Scientist: The target is an MPN domain-containing protein from Pseudomonadota: MNLTLLDRAQLEAMVLEPSIVETEPLRCSESLATDILPPAADGRSVRLRHVLAAAHELLVRVASQAIQGRCLLGSPNLVKDFLKVHFAGAERETFVVLFLDAHLRVIAVEEMFTGTLTQTSVYPREVLKRALAHNAAHVICAHSHPSGDAQPSRADEHLTQSLKSALACIDVRLMDHLVVAGSACVSFAETGLL

The starting nanobody is: EVQLVESGGGLVQPGGSLTLSCAASGFTSGINYMAWYRQAPGKKRELVAGILRDGSAYYADSVKGRFTISRDNAKNSVYLQMNSLRAEDTAVYYCAAGRGWLSAFLNGSAYWGQGTLVTVSS

The two are predicted to dock like this:
Amino acid sequence: MNLTLLDRAQLEAMVLEPSIVETEPLRCSESLATDILPPAADGRSVRLRHVLAAAHELLVRVASQAIQGRCLLGSPNLVKDFLKVHFAGAERETFVVLFLDAHLRVIAVEEMFTGTLTQTSVYPREVLKRALAHNAAHVICAHSHPSGDAQPSRADEHLTQSLKSALACIDVRLMDHLVVAGSACVSFAETGLL
Amino acid sequence: EVQLVESGGGLVQPGGSLTLSCAASGFTSGINYMAWYRQAPGKKRELVAGILRDGSAYYADSVKGRFTISRDNAKNSVYLQMNSLRAEDTAVYYCAAGRGWLSAFLNGSAYWGQGTLVTVSS
């Protein structure tokens, strides 16, 4: 079940009325539940995992809404809180892009799809398409390292340079790339890798 | 070693103007984020204005239209022009700088000046 496809009412129903538990494995956003709970061994454990996963998705949406329309220079703690919630308990690398207008207001927040067919990479072309669709002037990207090691990899550095170069061609500035691992966060801009 | 030195604070009457300056030294690479914060007695430190290397600027709602932030990238300096000053603008003003705009809040790597007092009183 892909929880990111469910609307708010469907997620609330999973939390409040968990009488019939979906038997499909969770595919996106289940990481927090699996880190807290033992492997699903019975119906109660499966229901609890689904409730926690739905609650996590709702919290991610609340944190995302809290940064929408906000100027990032005035709300850095809200961005910090969003990143912490979004990547909490992540079992796989996920990639998030914040699109900003010329006044540095958050105009959209998107998780870039890295599903089974494309799970090994983020394609700069797709980020450019979304930047143009939002009429963005700036971009901040962030991704998780489920391993707990926030050190950027060589692949992370290569992707960052590719994104920076591609976005510059359409007059969009890549402001930063953040690597999140648990409570640790490494900034490409701060370390001179951008 | 990194240093931030503020200047330009003082006593001014309501409706008056002041210009604050902050010079940063000891950075071996460019400074991406520079900002002014203030702390009034009994209140938390708050962001007043921030500016990026490309000139993109932010202002707190309470100062928008009255204050102007600017920077000189060659001198690693940031300025705050404060016009139409009010009694509620009385505070110690702090300069802040960092290589990344989020690093101050995520990793504690922002640098701070000692502060300069601005008093708005008749």

All structures and binding effects discussed here are computed rather than measured.

Numbering straight along each chain, what does the binder swap Gly100Lys in CDR3 do?

Colleague: It is expected to hurt. Gly100 makes a backbone hydrogen bond to target Glu190, while the lysine mutant cannot be placed reliably. The loop may have no room for a side chain here. The starting design remains our template, the best design so far.

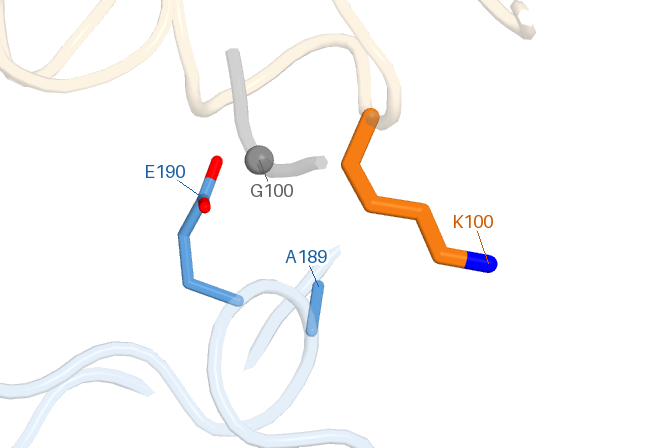
Gly100Lys, with the old residue in gray, the new one in orange, and target Ala189 and Glu190 in blue. Throughout, dashed lines are the polar contacts of just the one model drawn; the text goes by what most predictions agree on, which may be fewer bonds.

Scientist: What about Arg99Lys next door?

Colleague: That is predicted to be neutral. Arg99 rests against target Glu190 and forms a backbone hydrogen bond with it, whereas lysine only grazes it. Those contacts seem dispensable, but the template keeps arginine.

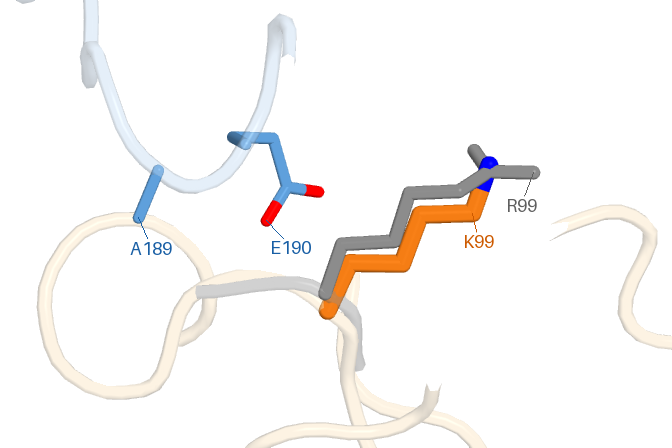
Arg99Lys beside target Ala189 and Glu190.

Scientist: How does Leu52Phe in CDR2 fare?

Colleague: The calculation disfavors it. Leu52 just brushes target Met175, and phenylalanine yields no dependable model of the complex. An aromatic ring may be too bulky here, so leucine stays.

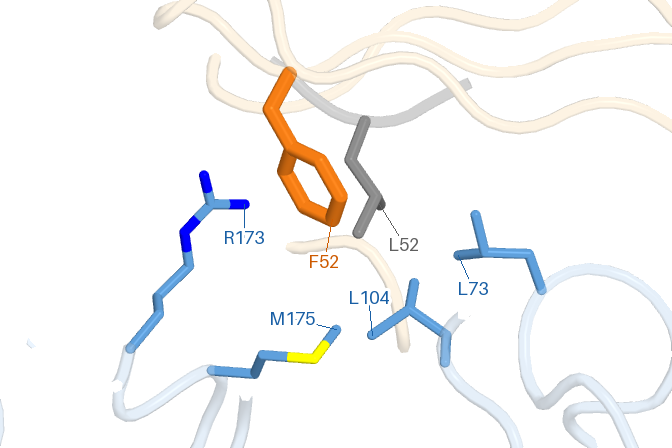
Leu52Phe with target Leu73, Leu104, Arg173 and Met175.

Scientist: And Leu102Tyr in CDR3?

Colleague: It is predicted to be harmless, without being helpful. Leu102 lies against target Val79 and Leu178. Tyrosine keeps both contacts, reaches target Leu83, and hydrogen bonds to the backbone of Val79 and Lys80. Burying its hydroxyl may cost about as much as the new contacts return. The template is unchanged.

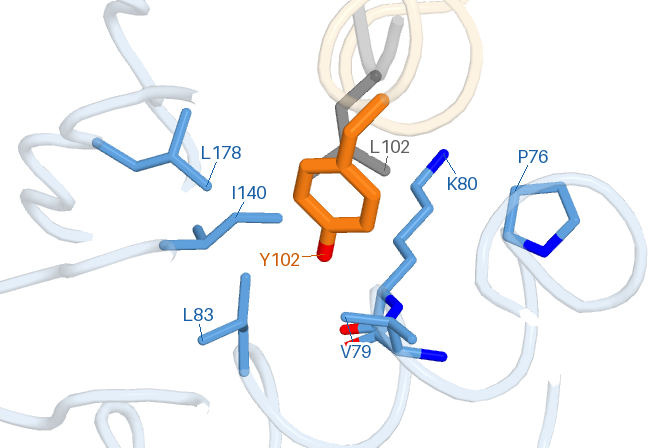
Leu102Tyr among target Val79, Lys80, Leu83 and Leu178.

Scientist: Further along that loop, what comes of Leu106Phe?

Colleague: Little change is predicted, so leucine is retained. It sits against target Lys80 and Cys185. The mutant's placement is too uncertain to say whether phenylalanine does the same.

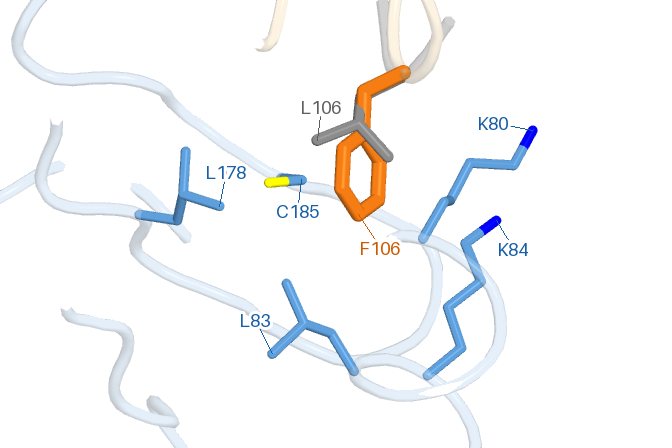
Leu106Phe near target Lys80, Leu83 and Cys185.

Scientist: What does Tyr58Arg do in CDR2?

Colleague: The predicted effect is negative. Tyr58 covers target Cys71, Leu73 and Gly74, and the arginine mutant has no trustworthy pose. A long, charged side chain plausibly suits this uncharged patch poorly. The swap is dropped.

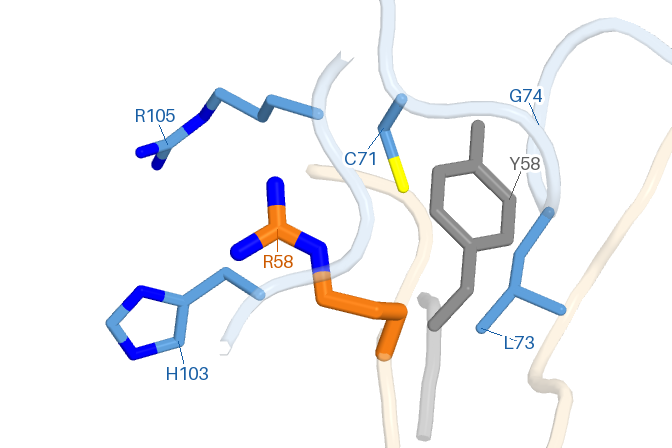
Tyr58Arg with target Cys71, Leu73 and Gly74.

Scientist: How about Asn107Trp in CDR3?

Colleague: It is expected neither to help nor to hurt. Asn107 hydrogen bonds to the backbone of target Cys185, but where tryptophan would sit is unresolved, so the contacts offer no explanation. Asparagine stays.

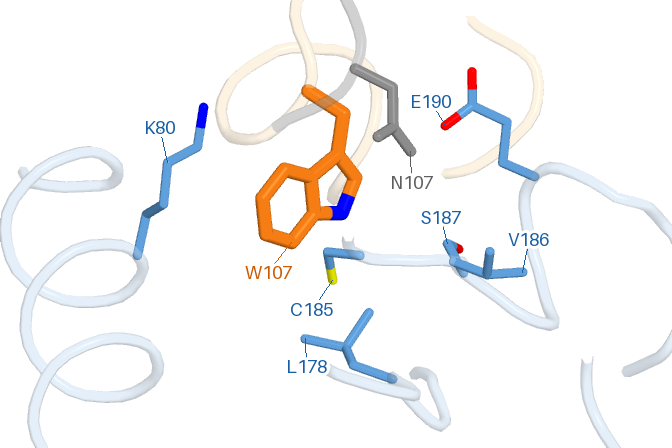
Asn107Trp near target Cys185, Ser187 and Glu190.

Scientist: What happens with Ser56Ile in CDR2?

Colleague: It is predicted to be highly beneficial, and this mutant becomes the template. Serine hardly reaches target His138, whereas isoleucine settles against target Leu104, probably burying nonpolar surface that serine leaves exposed.

CDR3 adjusts too. Binder Trp101 gains a hydrogen bond to target Asp176 and leaves Leu73. Binder Leu102 trades target Val79 for packing and a backbone hydrogen bond with Glu190, while binder Ser103 stops packing against that glutamate.

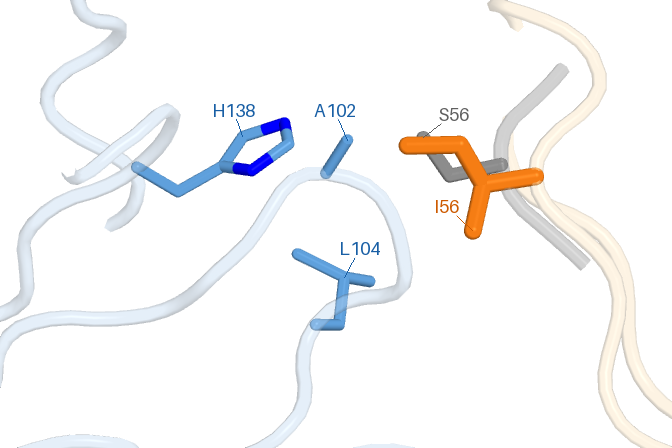
Ser56Ile with target Ala102, Leu104 and His138.

Scientist: On that template, what does Asp54Ser do in the same loop?

Colleague: The prediction is neutral. Asp54 forms a salt bridge with target Arg173, while serine has no lasting partner, and binder Arg99 picks up target Gly192. The bridge may be worth little, as is common when water competes for the charges. Aspartate is kept.

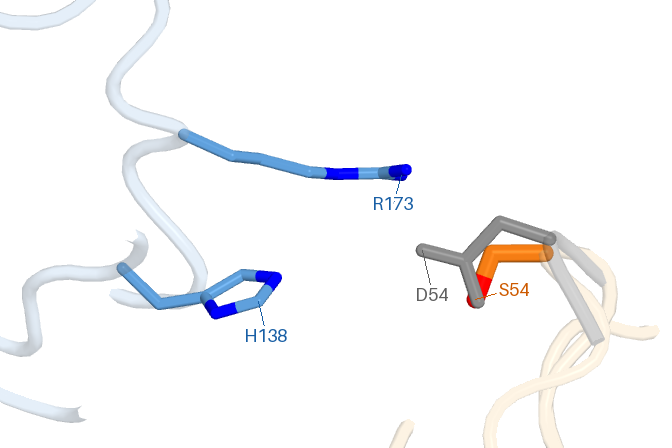
Asp54Ser beside target His138 and Arg173.

Scientist: And Leu52Tyr?

Colleague: That is predicted to be deleterious. In this template Leu52 leans on target Leu73, and tyrosine contacts both Leu73 and Met175. Binder Ile56 gains target His103, but binder Leu102 loses its packing and backbone bond with target Glu190, and binder Leu106 moves from that glutamate to target Lys80. As with phenylalanine, a ring may crowd the site, so leucine remains.

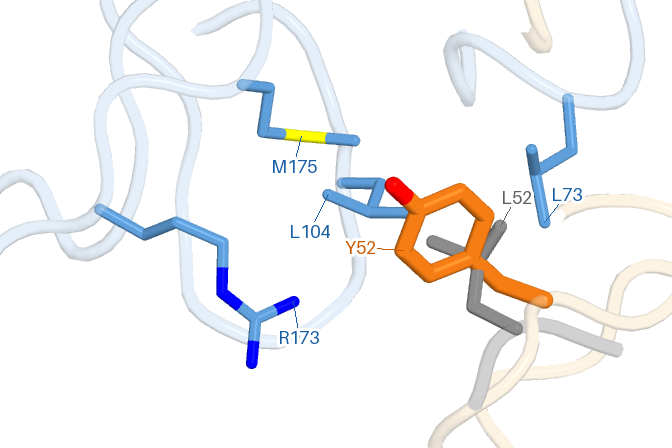
Leu52Tyr with target Leu73, Leu104, Arg173 and Met175.

Scientist: What is the effect of Ile56Thr?

Colleague: It is expected to hurt badly. The contact with target Leu104 disappears, and threonine, like serine, only skims target His138. Binder Trp101 loses target Val79 and its bond to Asp176, and binder Leu102 loses its backbone bond to target Glu190. Binder Leu47 and Trp101 regain target Leu73, and binder Leu106 regains target Lys80, apparently without compensating. Threonine is branched like isoleucine but smaller and polar, which suggests that nonpolar reach is what counts. Ile56 stays.

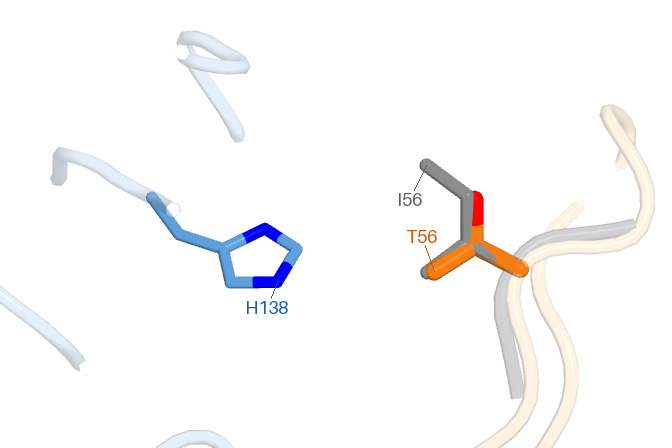
Ile56Thr near target His138, with the old binder laid onto the new pose.

Scientist: Over in CDR1, what about Asn32Ser?

Colleague: Its predicted effect is negative, so it is set aside. Neither residue holds a steady contact with the target. Binder Tyr58 loses target Cys71, but that does not clearly explain the result.

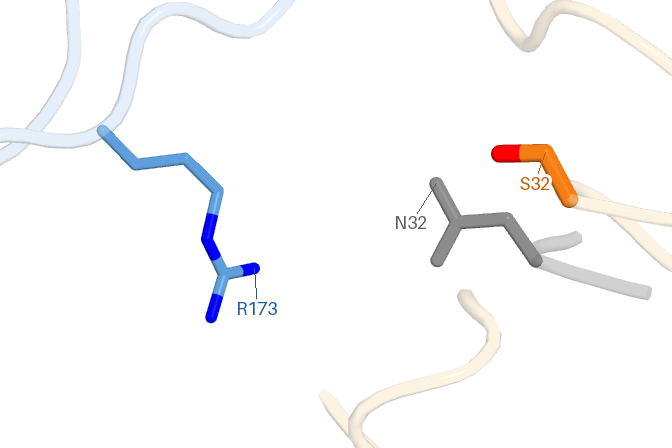
Asn32Ser shown with target Arg173.

Scientist: And Asn32Val at the same position?

Colleague: This is also predicted to be harmful. Valine likewise finds no stable target partner. Binder Leu102 and Leu106 stop packing against target Glu190, while binder Ser109 gains a hydrogen bond to it. Since both replacements fare worse, asparagine may help shape the binder's loops, and the template keeps it.

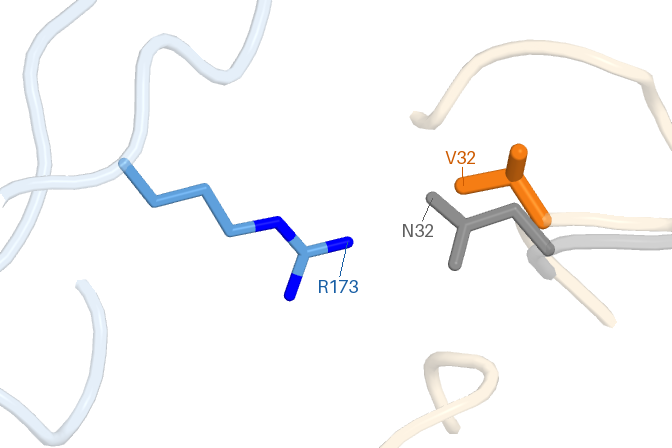
Asn32Val shown with target Arg173.

Scientist: How does Leu106Gln in CDR3 compare?

Colleague: It is predicted to be harmless, though it is not carried forward. Leu106 rests on target Glu190 in this template, and glutamine makes no persistent contact. Together with the phenylalanine mutant, that suggests a tolerant position.

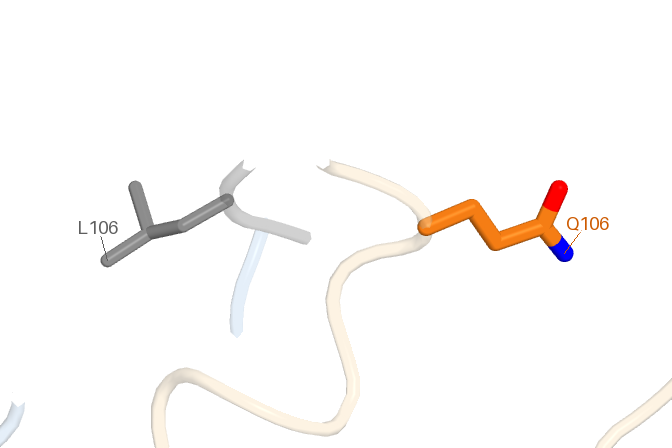
Leu106Gln, with the old binder laid onto the new pose and no target residue close enough to draw.

Scientist: What does Tyr58Gly do in CDR2?

Colleague: The calculation strongly favors it, and this mutant becomes the template. Glycine scarcely meets target Cys71, Leu73 and Gly74, which tyrosine covers. However, binder framework residue Leu47 now lies against target Gly74 and Pro76, and binder Ile56 adds target His103, although binder Leu102 gives up its packing against target Glu190.

Removing the ring may let neighboring residues seat better, or glycine may free the backbone. Arginine, disfavored here on the starting template, would offer neither advantage.

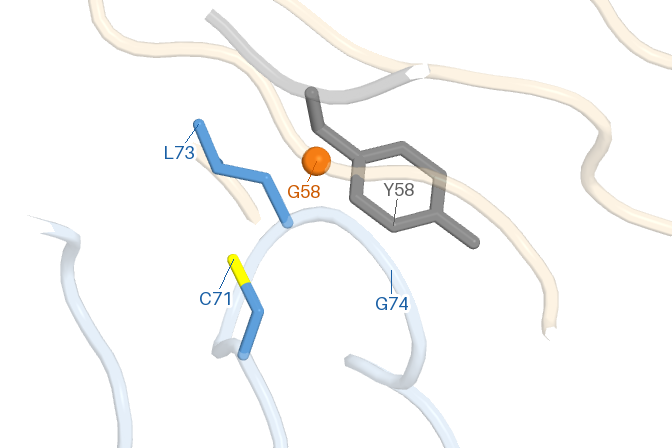
Tyr58Gly with target Cys71, Leu73 and Gly74.

Scientist: And the adjacent Tyr59Leu?

Colleague: Essentially no effect is predicted. Both side chains make only glancing contact with target Gly74, so there seems little to gain or lose. Tyrosine stays.

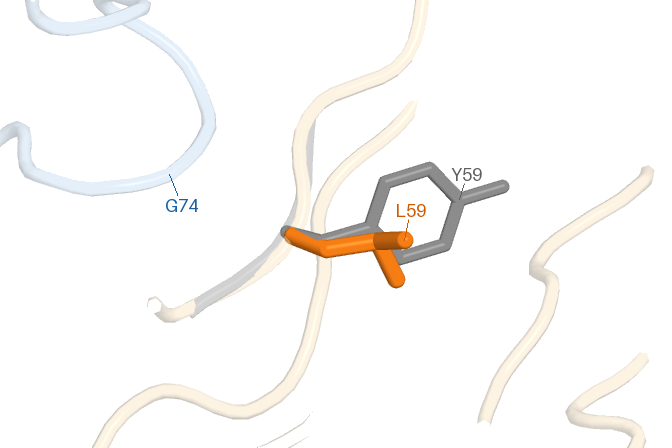
Tyr59Leu beside target Gly74.

Scientist: Which design comes out best overall?

Colleague: The one carrying Ser56Ile and Tyr58Gly. It is predicted to be far better than the start, and its interface is modelled with confidence. Its sequence is: EVQLVESGGGLVQPGGSLTLSCAASGFTSGINYMAWYRQAPGKKRELVAGILRDGIAGYADSVKGRFTISRDNAKNSVYLQMNSLRAEDTAVYYCAAGRGWLSAFLNGSAYWGQGTLVTVSS

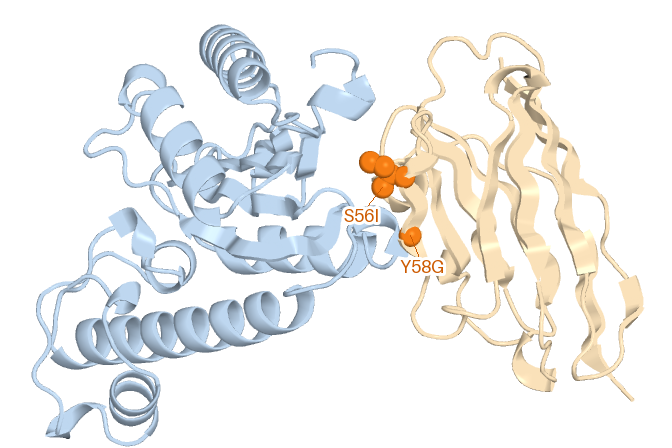
The final complex, with the target in pale blue, the binder in pale orange, and Ser56Ile and Tyr58Gly as orange spheres.

Scientist: So what does this target want from a binder?

Colleague: In CDR2, the predictions favor a nonpolar side chain such as isoleucine at 56, against target His103 and Leu104. They also favor glycine at 58, and leucine over an aromatic ring at 52, beside target Leu73.

In the modelled CDR3, Trp101 contacts target Leu72, Pro76, Val79, Ile140 and Leu178 and hydrogen bonds to Asp176, though no swap tests it. Binder Leu102 and Phe105 extend that nonpolar surface, while binder Gly100, Leu102 and Ser103 hydrogen bond to target Glu190.

Binder positions 54, 59, 99, 102, 106 and 107 tolerate the swaps tried. The predictions argue against small polar residues at 56, arginine or tyrosine at 58, lysine at 100, and serine or valine in place of Asn32. Overall, they appear to reward the fit of the whole binding surface more than extra contacts from any one side chain.